Student: Which surface of the target, 4-carboxymuconolactone decarboxylase, does this nanobody cover?

Tutor: A mostly helical one, combining a stretch near the N-terminus, a central helix and the charged C-terminal end. All structures and binding changes here are computed predictions, not observations.

Student: Here are the sequences, numbered sequentially rather than by an antibody scheme.

Target: MTESSTGWTGGQNAFGDFAPGMVHYTDRVLFDEVWEREGLSKRDRSLVTVAALTALGKTDQLAFHLGYARQNGVTDDELKEALLQLAFYAGWPNGMGAMNVLKSIVDREASDRSDQ

Starting nanobody: QVQLVESGGGLVQTGGSLRLSCAASGRSISSLNMGWFRQAPGKEREFVSSIYSIGDVTFYANSVKGRFTISRDNAKNTVYLQMNSLKAEDTAVYYCAADESYYGITGETGKPDYWGQGTQVTVSS

Co-folded model of the target and the binder:
């Protein structure tokens, strides 16, 4: 039997049995319910999430959510514009930090195979 | 500590396919960001693909997008690289890599925490 799964497992992967409450709310509530709510698209939710992480200086988490934003339909050009906007509203160091994360992702994808 | 052992490399003709496997031991890959790098003779090691532990967010070098697919099987503690439409320029030693950071960033320029021994892929015309 083939099963189509929409269940999120990131919390389970990170914490297993260590923090079952955090796992439950991460996987079953945040990603399975909040991210799936009709009133805001996954694209818009990604932009909100990237904005929050940028404003809080959470660059470690930002690479994941920049990638997820791409999967949800946000283009790299749109991400650059969003981060530029945030540099003015969330502080220039935070915007620069986030832009550096995006740049490092794009640079790695363009990597040494583009011939140096 | 974590040990990574690659397998599945070999000789294949242009246009062919291979699937590389990376078996991990010492720790569950469910808590690791996993990736593949490659090194051709006379060149520096370069990024191929990565997958985050917390979701199916994946990254690919531009040279392999659309042809290669990274995946993981947490139950087997194994990461895969499905390589399709192979070209001569894909010839390299392929290395499995892992990063312990919870949201570890395989798109960054930093080095992974663990490396495998490598498996040779040779694409002949």
């Amino acid at each position: 039997m083939t099963e189509s799964s929409t269940g999120w497992t990131g919390g389970q992967n990170a914490f297993g049995d260590f923090a079952p409450g955090m796992v439950h709310y991460t996987d079953r509530v945040l990603f399975d319910e909040v991210w799936e709510r009709e009133g805001l698209s996954k694209r818009d939710r990604s932009l909100v999430t990237v904005a929050a992480l940028t404003a809080l200086g959470k660059t470690d988490q930002l690479a994941f959510h920049l990638g997820y934003a791409r999967q949800n339909g946000v283009t790299d050009d749109e991400l650059k514009e969003a981060l530029l906007q945030l540099a003015f509203y969330a502080g220039w160091p935070n915007g620069m930090g986030a832009m550096n994360v995006l740049k490092s992702i794009v640079d790695r994808e363009a990597s040494d195979r583009s011939d140096q | 500590q974590v040990q990574l052992v690659e397998s599945g490399g070999g000789l294949v003709q242009t246009g062919g396919s291979l699937r590389l496997s990376c078996a991990a031991s010492g720790r569950s890959i469910s808590s690791l960001n996993m990736g593949w790098f490659r090194q051709a003779p006379g060149k520096e090691r370069e990024f191929v693909s990565s997958i985050y532990s917390i979701g199916d967010v994946t990254f690919y070098a531009n040279s392999v997008k659309g042809r290669f697919t990274i995946s993981r099987d947490n139950a087997k503690n194994t990461v895969y690289l499905q390589m399709n439409s192979l070209k001569a320029e894909d010839t390299a030693v392929y290395y499995c890599a892992a990063d312990e950071s919870y949201y570890g960033i395989t798109g960054e320029t930093g080095k992974p925490d663990y490396w495998g021994q490598g498996t040779q892929v040779t694409v002949s015309s």

Call the best design so far the template. What does S53->H + I54->F do in the binder's CDR2?

Tutor: S53 makes a backbone hydrogen bond to target N13, and I54 rests against target F64. The variant gives a predicted gain and becomes the template. H53 keeps the bond and packs against N13 and A14. F54 reaches target W8, G10, T26, F31 and F64, with a backbone bond to G10. Its ring plausibly fills a largely nonpolar pocket, though either substitution could contribute.

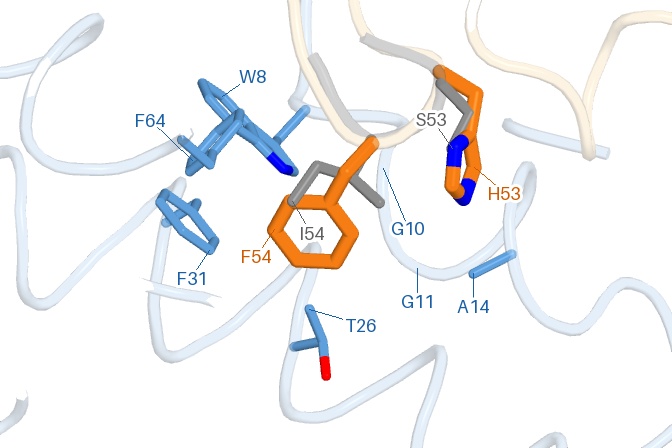
S53->H + I54->F near target W8, G10, A14, F31 and F64, with old side chains gray, new ones orange and target residues blue. In every panel, a dashed line is a polar contact in that particular model; the text follows the consensus of the predictions, so the two can differ.

Student: What about F54->E?

Tutor: F54 sits among the target's W8, F31 and F64 rings. This ranks far worse, and no reliable pose emerges. Burying a carboxylate among aromatics is probably costly.

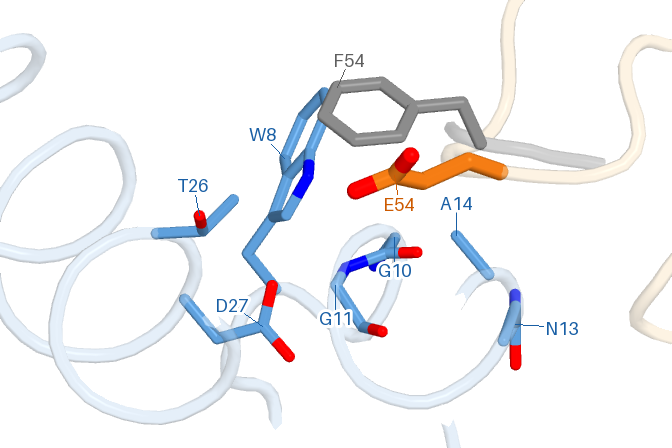
F54->E laid onto the template's pose, near target W8, G10 and T26.

Student: And S30->L + T58->H?

Tutor: In CDR1, S30 lies against target N13, while T58 in CDR2 has a backbone bond to target Q71. The result is a predicted loss. Both contacts survive, but H53 stops packing on N13. Leucine may crowd that spot, although the substitutions cannot be separated.

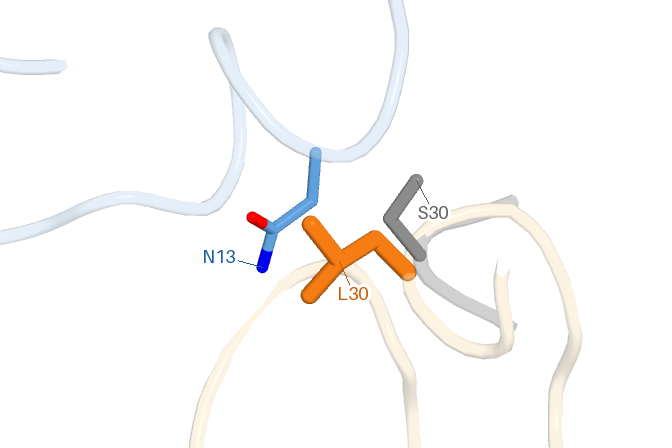
S30->L beside target N13.

Student: How does T58->V + F59->N fare?

Tutor: T58 bonds to Q71, and its neighbor F59 covers target G67 and I105. The pair ranks worse. V58 keeps the backbone bond and N59 hydrogen-bonds to target E109. Binder V57 picks up Q71, while H53 loses its N13 packing. The new polar contact may not repay the ring's lost nonpolar cover.

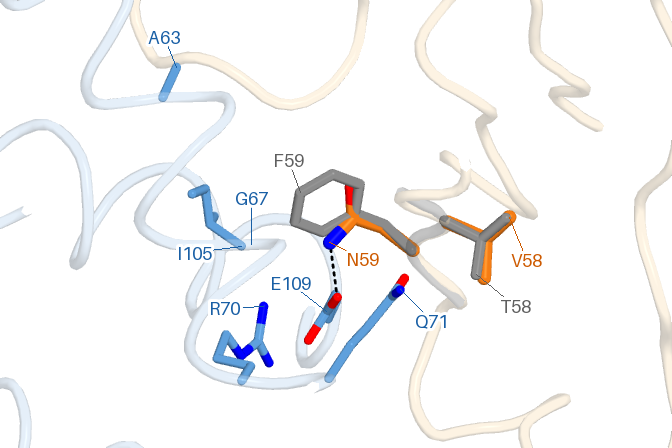
T58->V + F59->N near target G67, Q71, I105 and E109.

Student: What happens with D56->N + F59->V?

Tutor: Binder D56 only grazes Q71, whereas F59 lies over G67 and I105. The predicted loss is large, with no dependable placement. Valine may be too short to span that patch, but D56->N could also matter.

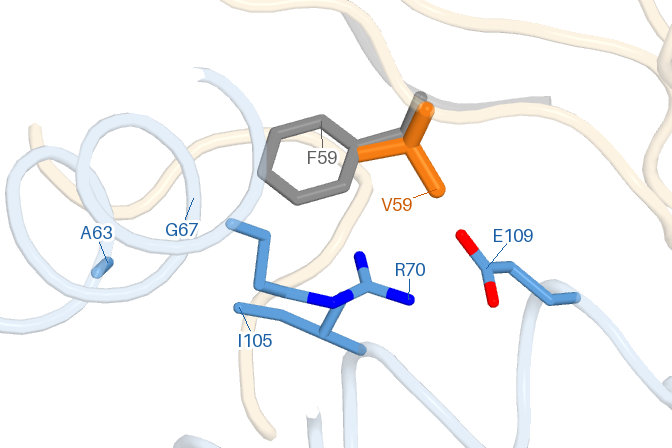
F59->V near target G67 and I105.

Student: And F54->I + G55->K?

Tutor: F54 fills its pocket, and the adjacent G55 brushes target W8, G10 and F64. This variant ranks far worse and has no trustworthy pose. Removing the ring could hurt, as could pushing a long, charged chain into close quarters.

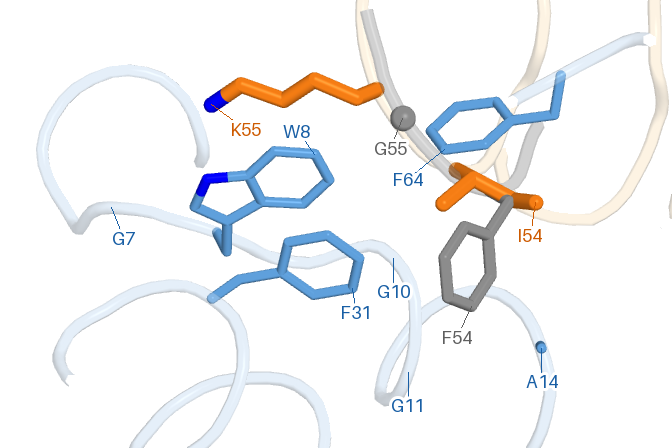
F54->I + G55->K near target W8, G10, F31 and F64.

Student: What about G55->S alone?

Tutor: Glycine has just those light contacts with W8, G10 and F64. Serine brings a large predicted loss. It packs against W8 and F64, so added contact need not help. Perhaps the loop needs glycine's backbone freedom, or a hydroxyl sits poorly between the rings.

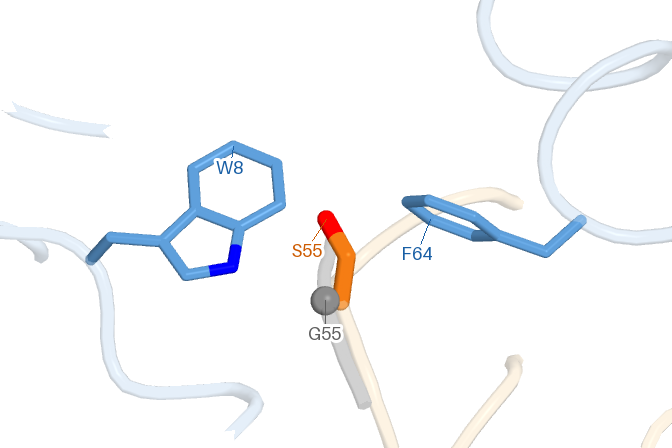
G55->S beside target W8 and F64.

Student: What does Y52->I + T106->D do?

Tutor: Y52 in CDR2 leans on target A63 and F64, and T106 in CDR3 skims target I105 and R108. The ranking is essentially unchanged, so the template stays. I52 retains F64, and D106 remains marginal at R108. Binder F54 loses W8, while binder E46 no longer sits near the like-charged target D112. Position 52 may tolerate a smaller nonpolar residue, or opposing effects may cancel.

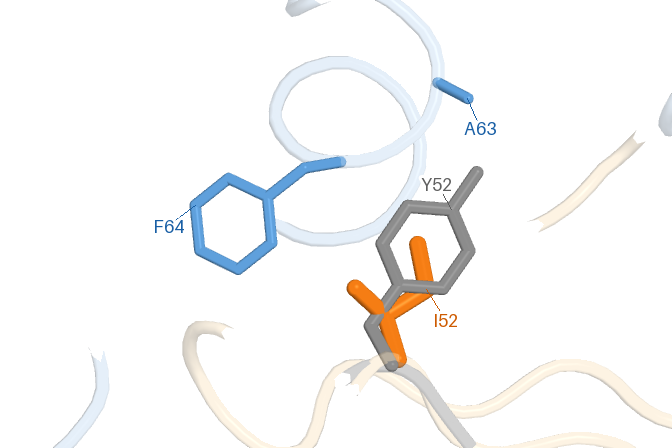
Y52->I beside target A63 and F64.

Student: And T58->Q + F59->L?

Tutor: The old residues supply the Q71 bond and the cover over G67 and I105. A large predicted loss follows, and the pose is uncertain. Leucine may be a poor stand-in for a flat ring, though position 58 changes too, as in every variant that replaces F59 except the one paired with D56->N.

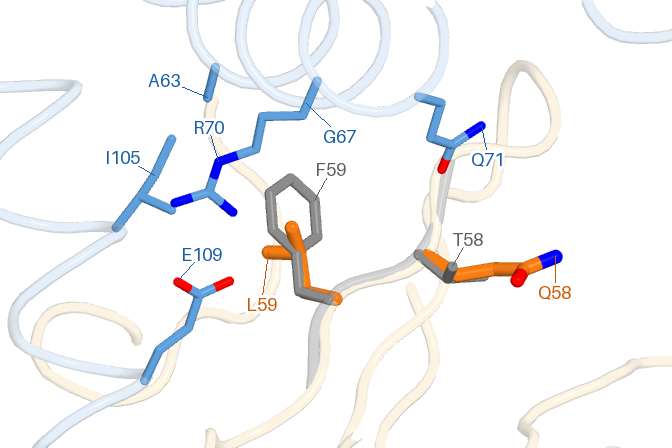
T58->Q + F59->L laid onto the template's pose, near target G67, Q71 and I105.

Student: What about F54->I by itself?

Tutor: F54 touches W8, G10, T26, F31 and F64. Restoring isoleucine ranks far worse. I54 reaches only F64, the G10 backbone bond disappears, and binder Y52 loses A63. This isolates position 54: being nonpolar is apparently insufficient without the ring's reach.

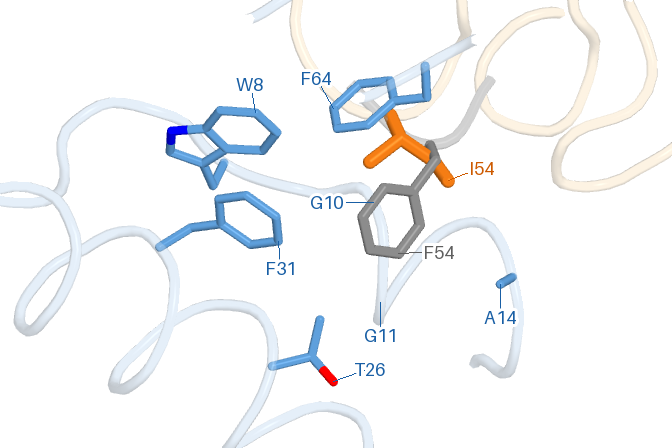
F54->I near target W8, G10, T26, F31 and F64.

Student: How does Y103->F fare in CDR3?

Tutor: In the template, Y103 packs against target D60. Removing its hydroxyl yields a predicted gain, and this variant becomes the template. F103 contacts both D60 and Q61, and binder Y102 now meets target F15. The ring may settle more closely without a hydroxyl to accommodate.

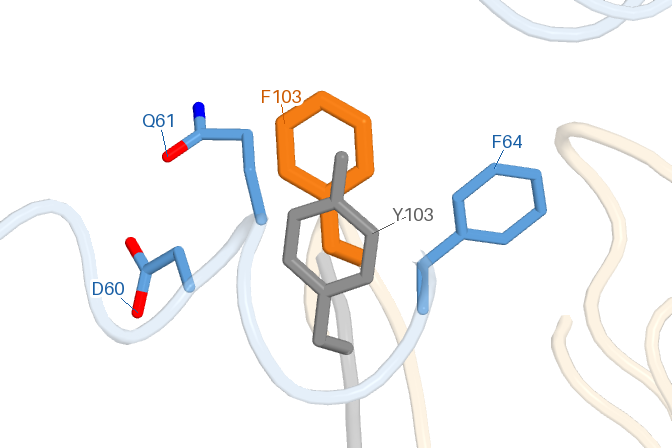
Y103->F near target D60, Q61 and F64.

Student: And H53->K + V57->S?

Tutor: H53 bonds to and packs against N13, while V57 nestles against target F64, G67 and Y68. The variant ranks far worse, without a credible pose. Serine probably gives up nonpolar packing, and lysine may fit poorly beside N13.

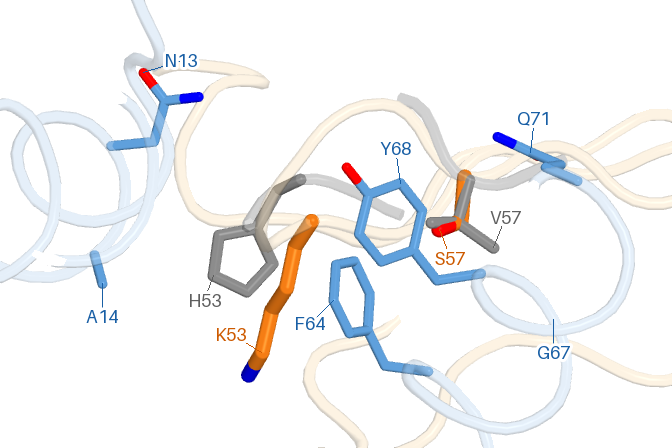
H53->K + V57->S laid onto the template's pose, near target N13, F64, G67 and Y68.

Student: What about H53->S + V57->M?

Tutor: Again the old residues hold N13 and the patch of F64, G67 and Y68. Here too the predicted loss is large. S53 keeps only the backbone bond, and M57 extends to Q71. Hydrogen bonds vanish between binder F54 and G10, binder T58 and Q71, and binder N74 and N13. Methionine's length may displace the loop, though losing histidine could contribute.

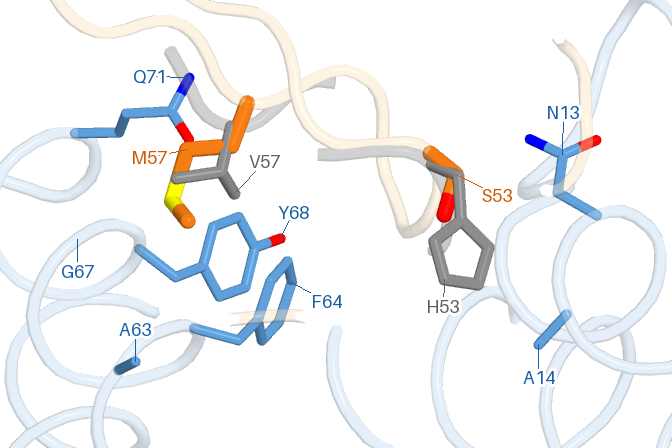
H53->S + V57->M near target N13, F64, Y68 and Q71.

Student: What does S30->F + G110->Y do?

Tutor: S30 rests on N13, and G110 in CDR3 makes only glancing contact with target R108. This ranks far worse. F30 and Y110 have the same partners as before, so the contacts do not explain the drop.

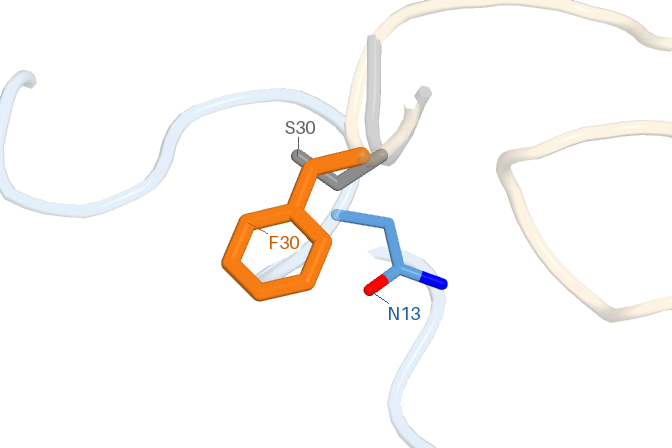
S30->F beside target N13.

Student: And S31->K?

Tutor: S31 in CDR1 is at the fringe of N13. Lysine causes a large predicted loss and leaves the pose unresolved. So light a contact explains little, though the site may lack room for a long, charged chain.

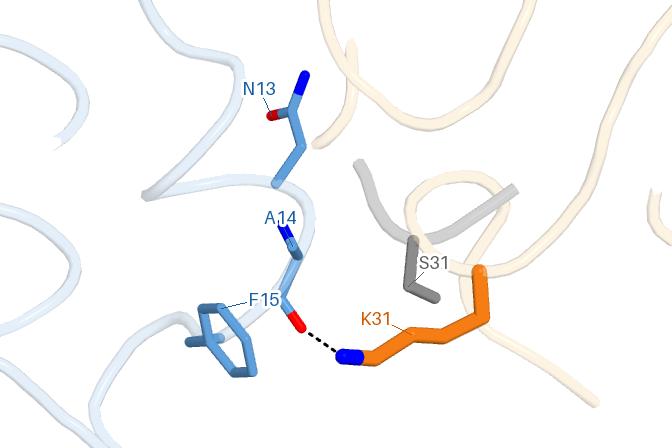
S31->K near target N13, A14 and F15.

Student: Which design comes out best overall?

Tutor: The one carrying S53->H + I54->F + Y103->F. It ranks far better than the start, with moderate confidence in its predicted interface.

Final nanobody: QVQLVESGGGLVQTGGSLRLSCAASGRSISSLNMGWFRQAPGKEREFVSSIYHFGDVTFYANSVKGRFTISRDNAKNTVYLQMNSLKAEDTAVYYCAADESYFGITGETGKPDYWGQGTQVTVSS

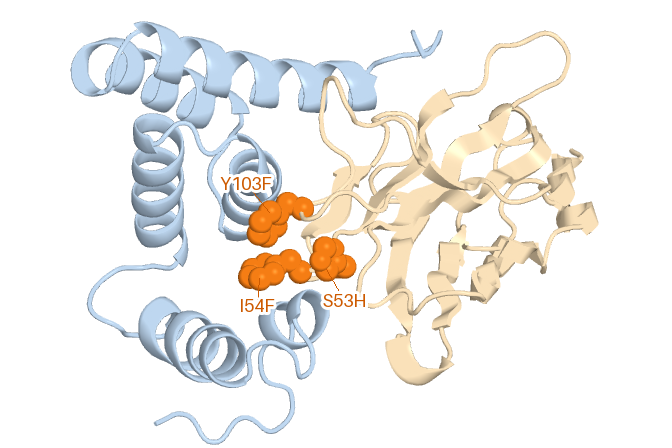
The final complex, with the target pale blue, the binder pale orange and side chains that differ from the start as orange spheres.

Student: So what does this target want from a binder?

Tutor: The predictions favor a CDR2-centered interface. The clearest preferences are phenylalanine at binder position 54, reaching target G10, T26, F31 and F64, and glycine at 55. In CDR3, phenylalanine ranks above tyrosine at 103, against target D60 and Q61.

Paired substitutions give weaker support for histidine at 53 beside target N13, compact valine at 57 against F64, G67 and Y68, and phenylalanine at 59 over G67 and I105. Binder T58 bonds to Q71 through its backbone, and framework N62 and K65 engage target E109, though those last two are untested.

The predictions argue against glutamate or isoleucine at 54, even a small side chain at 55, lysine at 31 and, less certainly, bulky residues at 30.